# A nanobody against yeast peroxiredoxin PRX1

The surface covered by this nanobody lay on the thioredoxin domain of PRX1, a mitochondrial peroxiredoxin of Saccharomyces cerevisiae. It comprised a loop bearing a phenylalanine, the neighbouring helical segments and the edge of a strand. All structures and binding effects described here were computed by a predictive model, not measured.

Target sequence: LRINSDAPNFDADTTVGKINFYDYLGDSWGVLFSHPADFTPVCTTEVSAFAKLKPEFDKRNVKLIGLSVEDVESHEKWIQDIKEIAKVKNVGFPIIGDTFRNVAFLYDMVDAEGFKNINDGSLKTVRSVFVIDPKKKIRLIFTYPSTVGRNTSEVLRVIDALQL

Starting nanobody: EVQLVESGGGLVQPGRSLTLSCAASGFTISDRIMGWYRQAPGKQRELVAAIVFDYPNYADSVKGRFTISRDNAKNSIYLQMNSLRPEDTALYYCAAALERRGVLSLYWGQGTQVTVSS

In silico complex, binder last:
Amino acid sequence: LRINSDAPNFDADTTVGKINFYDYLGDSWGVLFSHPADFTPVCTTEVSAFAKLKPEFDKRNVKLIGLSVEDVESHEKWIQDIKEIAKVKNVGFPIIGDTFRNVAFLYDMVDAEGFKNINDGSLKTVRSVFVIDPKKKIRLIFTYPSTVGRNTSEVLRVIDALQL
Amino acid sequence: EVQLVESGGGLVQPGRSLTLSCAASGFTISDRIMGWYRQAPGKQRELVAAIVFDYPNYADSVKGRFTISRDNAKNSIYLQMNSLRPEDTALYYCAAALERRGVLSLYWGQGTQVTVSS
Repeated sequence: LRINSDAPNFDADTTVGKINFYDYLGDSWGVLFSHPADFTPVCTTEVSAFAKLKPEFDKRNVKLIGLSVEDVESHEKWIQDIKEIAKVKNVGFPIIGDTFRNVAFLYDMVDAEGFKNINDGSLKTVRSVFVIDPKKKIRLIFTYPSTVGRNTSEVLRVIDALQL
Repeated sequence: EVQLVESGGGLVQPGRSLTLSCAASGFTISDRIMGWYRQAPGKQRELVAAIVFDYPNYADSVKGRFTISRDNAKNSIYLQMNSLRPEDTALYYCAAALERRGVLSLYWGQGTQVTVSS
């Protein structure tokens, strides 16, 4: 995937039901982000930060959507922890249960080490962020390894710069 | 024209084995993500196994008991189910990730019933 290319469209099961990605985004900006695993410290901190900052994304006409390879039931249980840690009543965005890995592969969210460790039976996503504009163009990509947490405020900063 | 046809289901006693087959038509399974889901009565559909290229991924509940495989020459995938338990009772669906009209979606077969009961 390249900056200024069309963001691939897909259908997915999420914590708010089945969605089509373009329909979910509508005329808004989009932030699609992946995490390696539910119920882990770094992932919980990051998704909690997105949940805390949801009003700031709303002000900028940005819709959030998360992804990992765990199922929707796992995400639903995990959301209860996130609500307490972030001190929010609702997380406010869907999380994709990409158990089939089709969206993760469509968006290049699996690294080379994921392939080398296939014998443990667990292809997981890295820490990706895709910033997508209302015309469905990819405007910025972050890709961090599983061991390096992301700065959620940086996502807001780059959106402000792109919207000028 | 896309079809996924499952077979091999049945009634089986706990501890026994079954092999499910899924024949695909209307597309070539090479370089596609293929897999198996199951749905028990009153439960949501859940992943059993997916094969991404040649790399299998399994639900924790079936690891070590089930094996997914692909035969590109027969345009088919298989699920070998060993040490079956009553909780494996479900309708088993073959699934493929396909892009149609610019949208990547999952496509399903009709399913084959597996019942594990004494």

Numbering runs sequentially along each chain rather than by an antibody scheme. At the start, CDR1, CDR2, CDR3 and the framework all met the target's F100. CDR2 also reached the target's F105, F115, I118 and L123, while CDR3 lay along its N9 to D11 strand. Each mutant was made from the parent, meaning the best design up to that point, and every edit was in the binder.

## I33P+A97V

In CDR1, I33 rested against the target's F100, N102 and F105, and A97 in CDR3 shared F100 and N102. Predicted binding was far weaker, and the parent stayed. No reliable pose emerged. Proline may have distorted CDR1, or valine crowded the site, but the effects could not be separated.

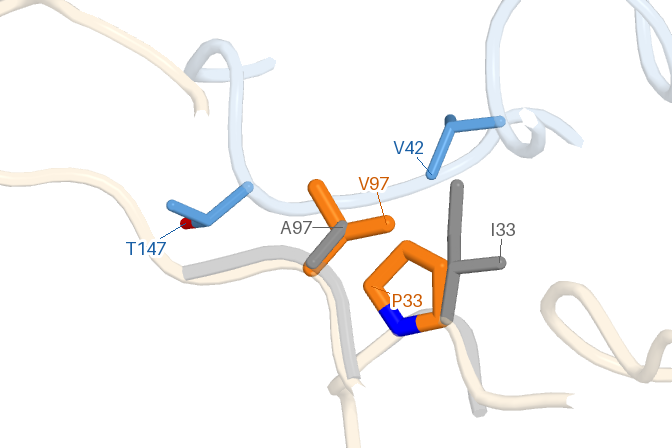
I33P+A97V near target V42 and T147, with the parent overlaid on the mutant's pose; old side chains are gray, new ones orange and target residues blue. The close-ups each come from a single predicted structure, whose polar contacts are dashed; only those that persist from model to model count as bonds in the text.

## I33S+L106G

These edits shortened I33 and the binder's L106, both neighbours of the target's F100. The mutant was set aside with much weaker predicted binding and an uncertain placement. Together, serine and glycine probably removed too much hydrophobic cover from that ring.

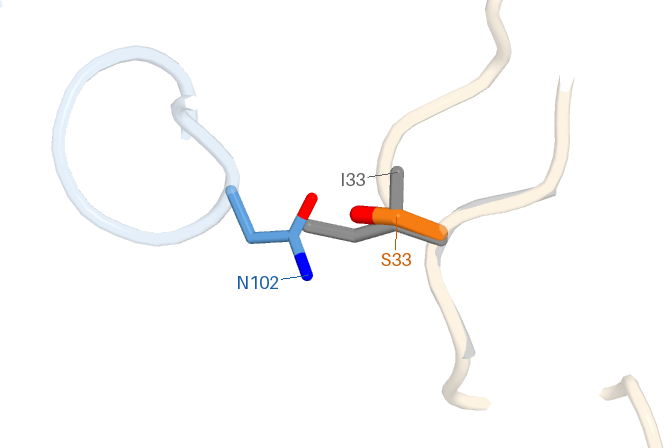
I33S near target N102, with the parent overlaid on the mutant's pose.

## M34T+V52I

M34 only grazed the target's F100, while V52 in CDR2 lay against its F105. Predicted binding became slightly stronger, making this the parent.

T34 remained peripheral, and I52 added the target's R101 and I118. Elsewhere, the binder's Y37 gained a hydrogen bond to the backbone of target F100, while its N57 lost one to that of target L123. With contacts traded like this, the small gain belonged to neither edit with certainty.

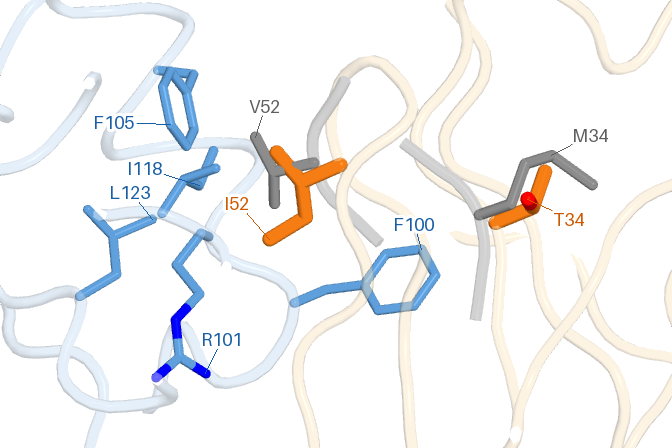
M34T+V52I with target F100, R101, F105, I118 and L123.

## L106I

The binder's L106, which leaned on the target's F100, was exchanged for its isomer. This gave stronger predicted binding and was carried forward.

I106 touched the target's N102 as well as F100. The binder's A95 also settled against F100, and its N57 hydrogen-bonded to the backbone of target I118. Branching closer to the main chain probably fitted the space beside the ring better.

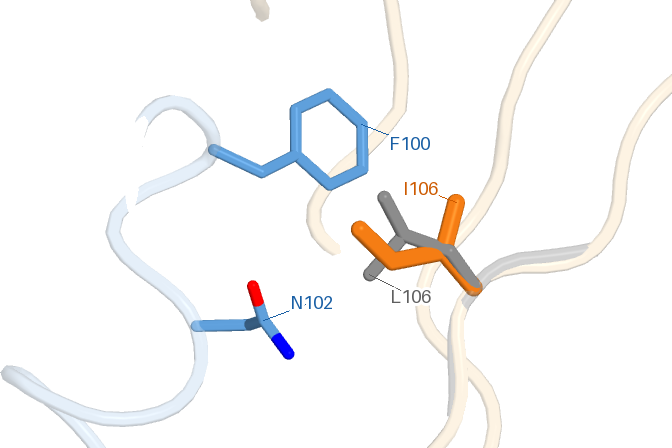
L106I with target F100 and N102.

## A96R+L104H

A96 hardly reached the target's F100. L104, however, formed main-chain hydrogen bonds with the target's N9 and D11 and nestled against its F10, N102 and L106. Binding was predicted to be far weaker, and both edits were dropped.

The complex could not be modelled with confidence. Polar histidine may have suited that largely hydrophobic patch poorly, and arginine may have been too large for the base of CDR3.

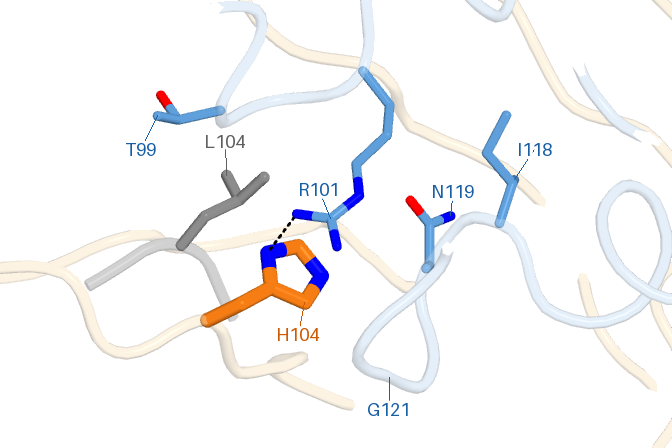
L104H near target T99, R101, I118, N119 and G121, with the parent overlaid on the mutant's pose.

## S105A

S105 in CDR3 touched the target's D11 and hydrogen-bonded to it. Without the hydroxyl, predicted binding was weaker, so the parent was retained.

Alanine still touched D11 but could not make that bond, a likely source of the loss. Framework contacts also disappeared, between L47 and target T99 and between K63 and the backbone of target D120.

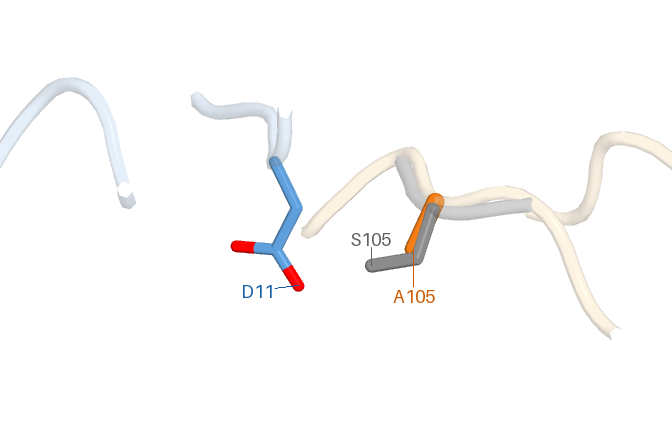
S105A with target D11.

## N57I+A97S+S105A

In the parent, N57 hydrogen-bonded to the backbone of target I118, A97 touched target F100 and N102, and S105 bonded to target D11. The combination made predicted binding stronger and became the parent.

I57 lay against the target's R101 and I118, S97 added a hydrogen bond to its N102, and A105 stayed in touch with its D11. Since S105A alone had been unfavorable, one or both of the other edits presumably outweighed it. Isoleucine may have suited the nonpolar surface offered by another isoleucine and an arginine's stem.

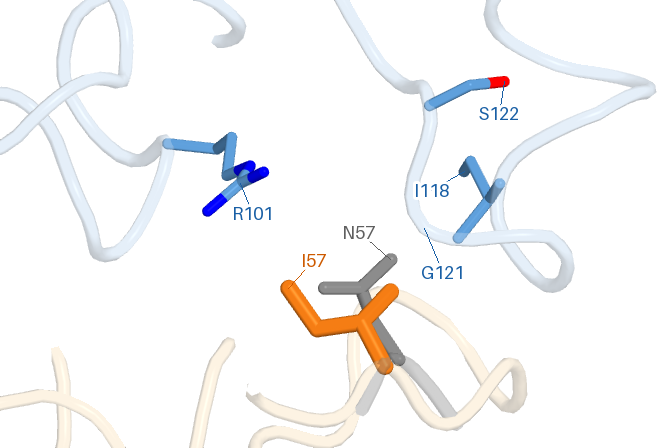
N57I with target R101, I118, G121 and S122.

## Y55I+P56T+S97V

Y55 rested on the target's I118, which P56 only brushed, and S97 sat against target F100 and N102. Predicted binding came out weaker, and the mutant was not kept.

I55 reached target I118 and L123, while T56 stayed marginal. V97 kept its neighbours without the hydrogen bond, and the binder's Y37 lost its bond to the backbone of target F100. Crowding by valine or a looser CDR2 without proline may have outweighed new framework contacts, including a salt bridge from K63 to target D120.

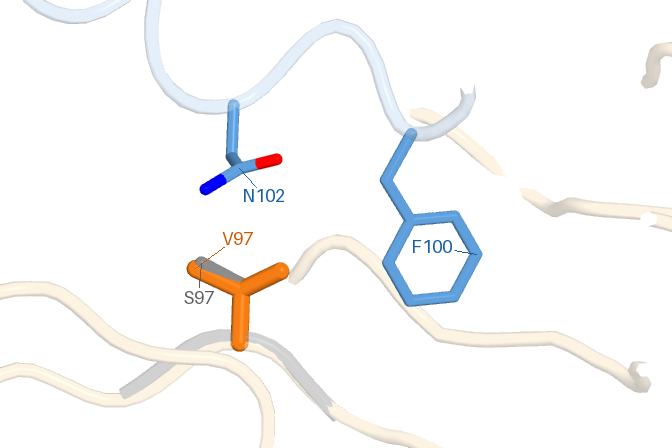
S97V with target F100 and N102.

## I106M

I106, in contact with the target's F100 and N102, became a flexible methionine. Predicted binding was essentially unchanged, and isoleucine stayed. M106 held on to F100 but not N102, suggesting that the N102 contact was dispensable here if a suitable hydrophobic side chain covered the ring.

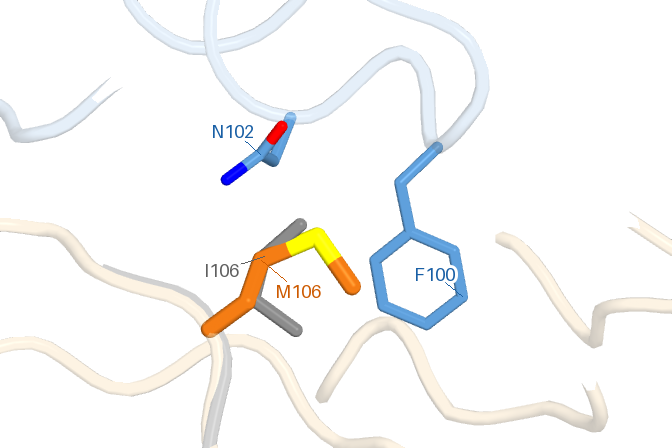
I106M with target F100 and N102.

## S97A+A105P+I106L

S97 and I106 both met the target's F100 and N102, and A105 touched its D11. Far weaker predicted binding ruled this mutant out, and it had no dependable pose.

Alanine at 97 and leucine at 106 had been accommodated in earlier parents, so suspicion fell on proline, which could have bent the segment paired with the target's strand. The reversions may have added to the loss.

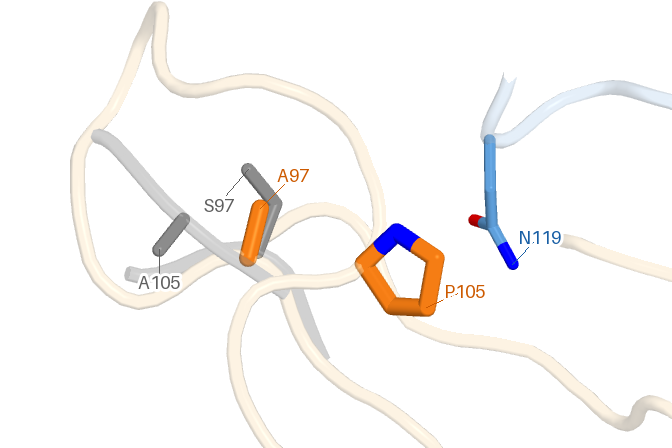
S97A+A105P near target N119, with the parent overlaid on the mutant's pose.

## F53L+I106L

F53 in CDR2 lay against the target's F105 and F115, and I106 against its F100 and N102. The pair weakened predicted binding and was discarded.

Both leucines kept those partners, but the binder's S97 lost its hold on target N102. The earlier advantage of isoleucine over leucine made position 106 a plausible cause, although F53L could have contributed.

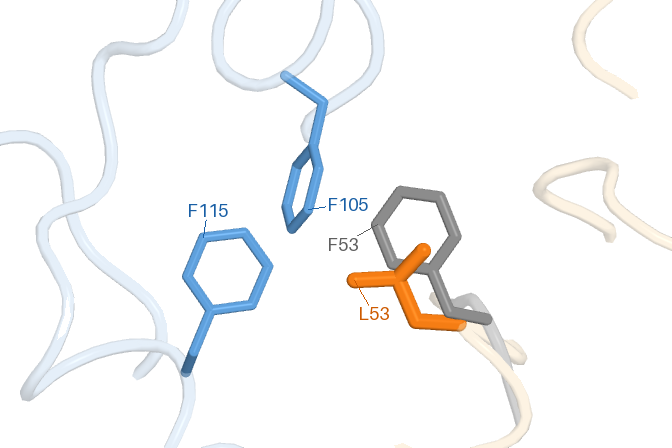
F53L with target F105 and F115.

## I52V+V103T

I52 touched the target's R101, F105 and L123, while V103 lay on its N9 and F10. Little changed in predicted binding, and the parent stood.

V52 gave up target R101, T103 added a hydrogen bond to target N9, and S97 again parted from target N102. Either the gains and losses cancelled, or these contacts mattered little.

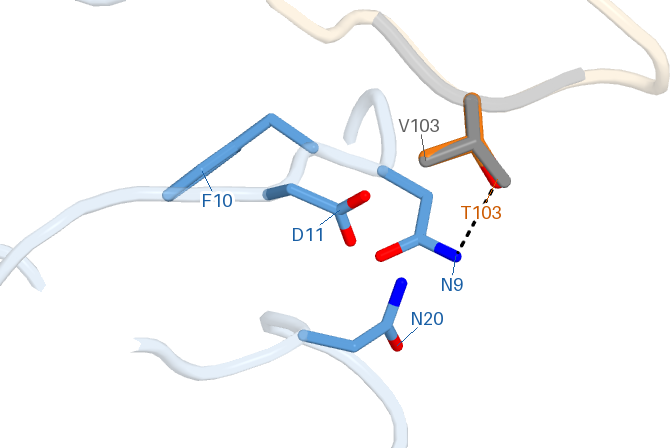
V103T with target N9, F10, D11 and N20.

## A95S

The small side chain of A95 sat against the target's F100. Adding a hydroxyl made predicted binding far weaker, so alanine remained.

S95 still touched the ring, and the modest shifts elsewhere did not explain so large an effect. One possibility is the cost of burying a polar group beside phenylalanine without a hydrogen-bonding partner.

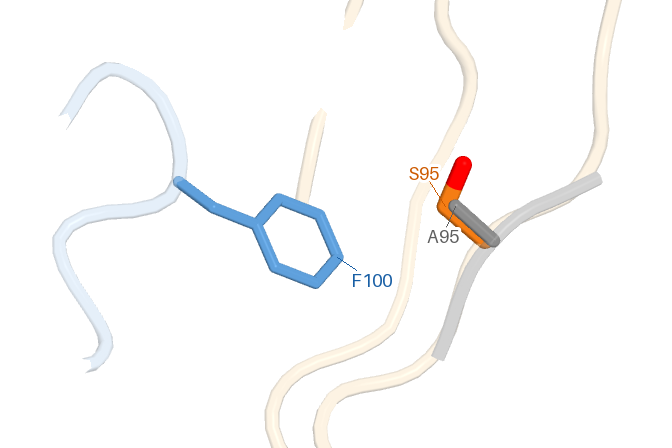
A95S with target F100.

## L104P

L104 paired its backbone with the target's N9 and D11 and contacted the target's F10, N102 and L106. With proline, predicted binding was much weaker, and the edit was rejected.

No trustworthy pose was found. Proline lacks both an amide hydrogen and leucine's reach, so it probably compromised strand pairing and packing at once.

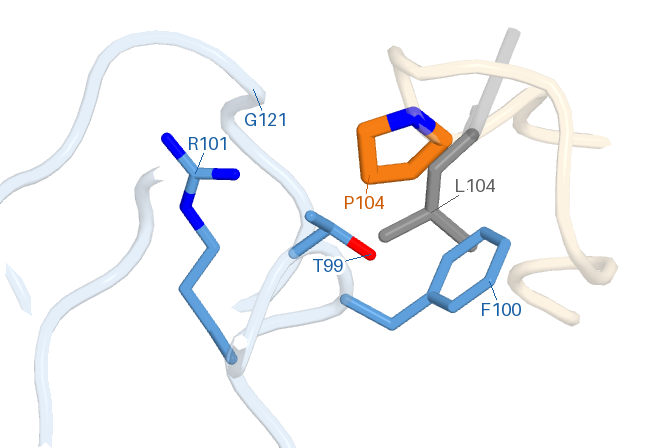
L104P near target T99, F100, R101 and G121, with the parent overlaid on the mutant's pose.

## I33L+Y55S+A95I

I33 contacted the target's F100 and N102, Y55 its I118, and A95 its F100. The parent was kept, as this mutant's predicted binding was far weaker and its placement doubtful.

Isoleucine at 95 may have left too little room for the ring, consistent with the sensitivity of that position to serine. The shares of I33L and Y55S remained unknown.

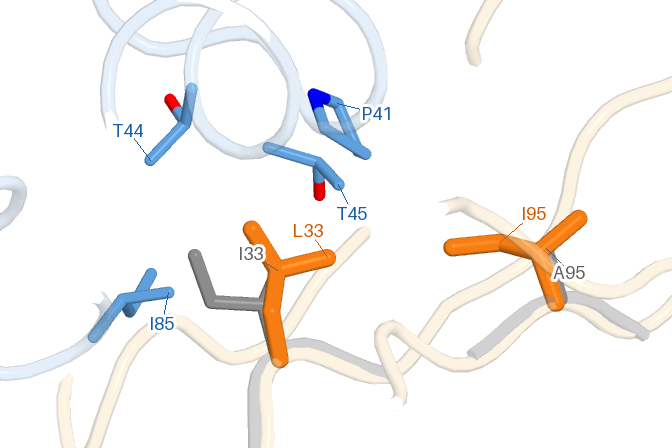
I33L+A95I near target P41, T44, T45 and I85, with the parent overlaid on the mutant's pose.

## I52P+F53L

These CDR2 neighbours shared the target's F105, with I52 also on its R101 and L123 and F53 on its F115. Predicted binding held about level, and the edits were not adopted.

Both new residues touched target F105 and L123, L53 retained F115, and the binder's Y55 hydrogen-bonded to the backbone of target G114. The loop seemed able to adjust. Once more, the bond from S97 to target N102 vanished without a net penalty.

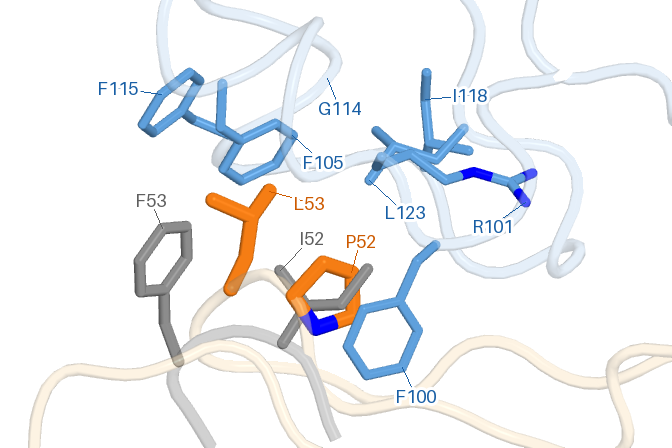
I52P+F53L with target F100, R101, F105, G114, F115, I118 and L123.

## I57M

I57 lay against the target's R101 and I118. Methionine left predicted binding about the same, so the parent stayed. M57 kept both partners and reached target G121, while some other CDR2 contacts slipped away. Either hydrophobic side chain apparently served.

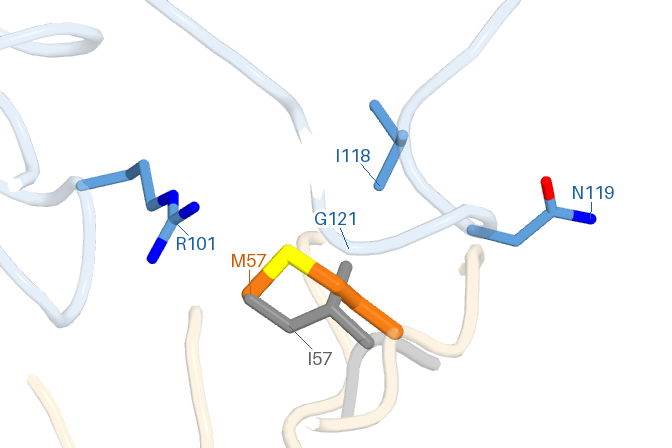
I57M with target R101, I118, N119 and G121.

## Y55I

Y55, resting on the target's I118, was now changed alone. There was no appreciable difference in predicted binding, and tyrosine was retained.

I55 still met I118, and the binder's Y58 and K63 picked up contacts with target D120. The aromatic ring thus seemed unnecessary, which pointed to P56T, S97V or the combination as the source of the loss in Y55I+P56T+S97V.

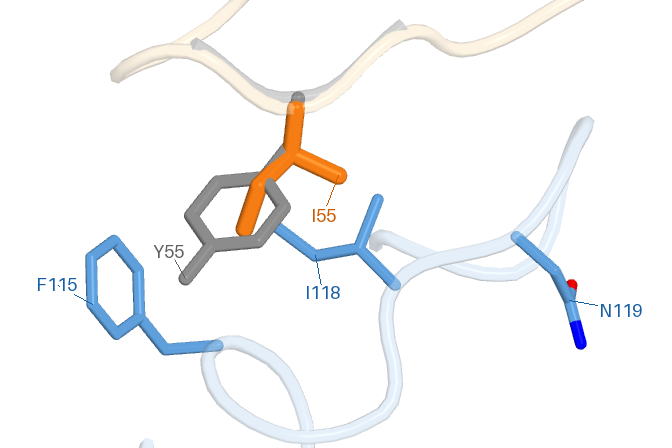
Y55I with target F115, I118 and N119.

## M34T+V52I+N57I+A97S+S105A+L106I

These accumulated edits defined the best design, whose predicted binding was far stronger than the start's and whose interface was modelled with confidence.

Final sequence: EVQLVESGGGLVQPGRSLTLSCAASGFTISDRITGWYRQAPGKQRELVAAIIFDYPIYADSVKGRFTISRDNAKNSIYLQMNSLRPEDTALYYCAASLERRGVLAIYWGQGTQVTVSS

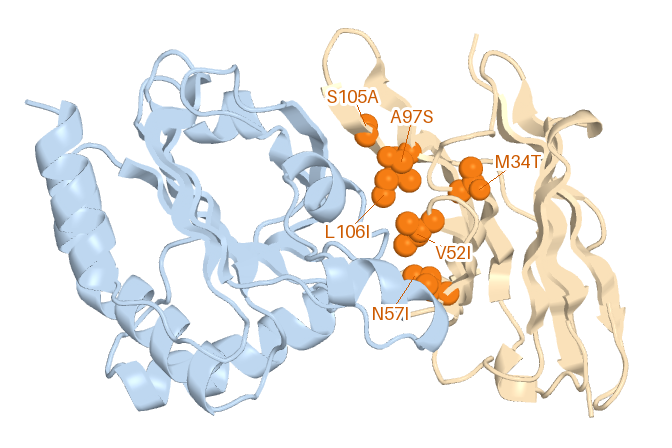
The whole final complex, with the target pale blue, the binder pale orange and side chains that differ from the start as orange spheres.

The predictions favored a close, mostly hydrophobic enclosure for the target's F100, built from the binder's I33, Y37, L47, A50, A95, S97 and I106. Alanine was strongly preferred to serine at 95. At 106, isoleucine beat leucine and methionine did about as well as isoleucine. Small residues were accommodated at 97, where the hydrogen bond to target N102 did not appear essential. Every mutant that altered I33 fared badly, though each carried other edits too.

They also favored an intact CDR3 pairing with the target's strand, with L104 supplying backbone hydrogen bonds to target N9 and D11 and a hydrophobic side chain against target F10 and L106. At binder position 105, serine beat alanine in the only direct comparison, even though the best design carried alanine.

CDR2 was more permissive: several largely hydrophobic side chains at 52, 53, 55 and 57 served over the target's R101, F105, F115, I118 and L123. What the predictions argued against was polarity, and probably bulk, at binder position 95, stripping side chains from around the target's F100, and proline in the strand-pairing stretch of CDR3.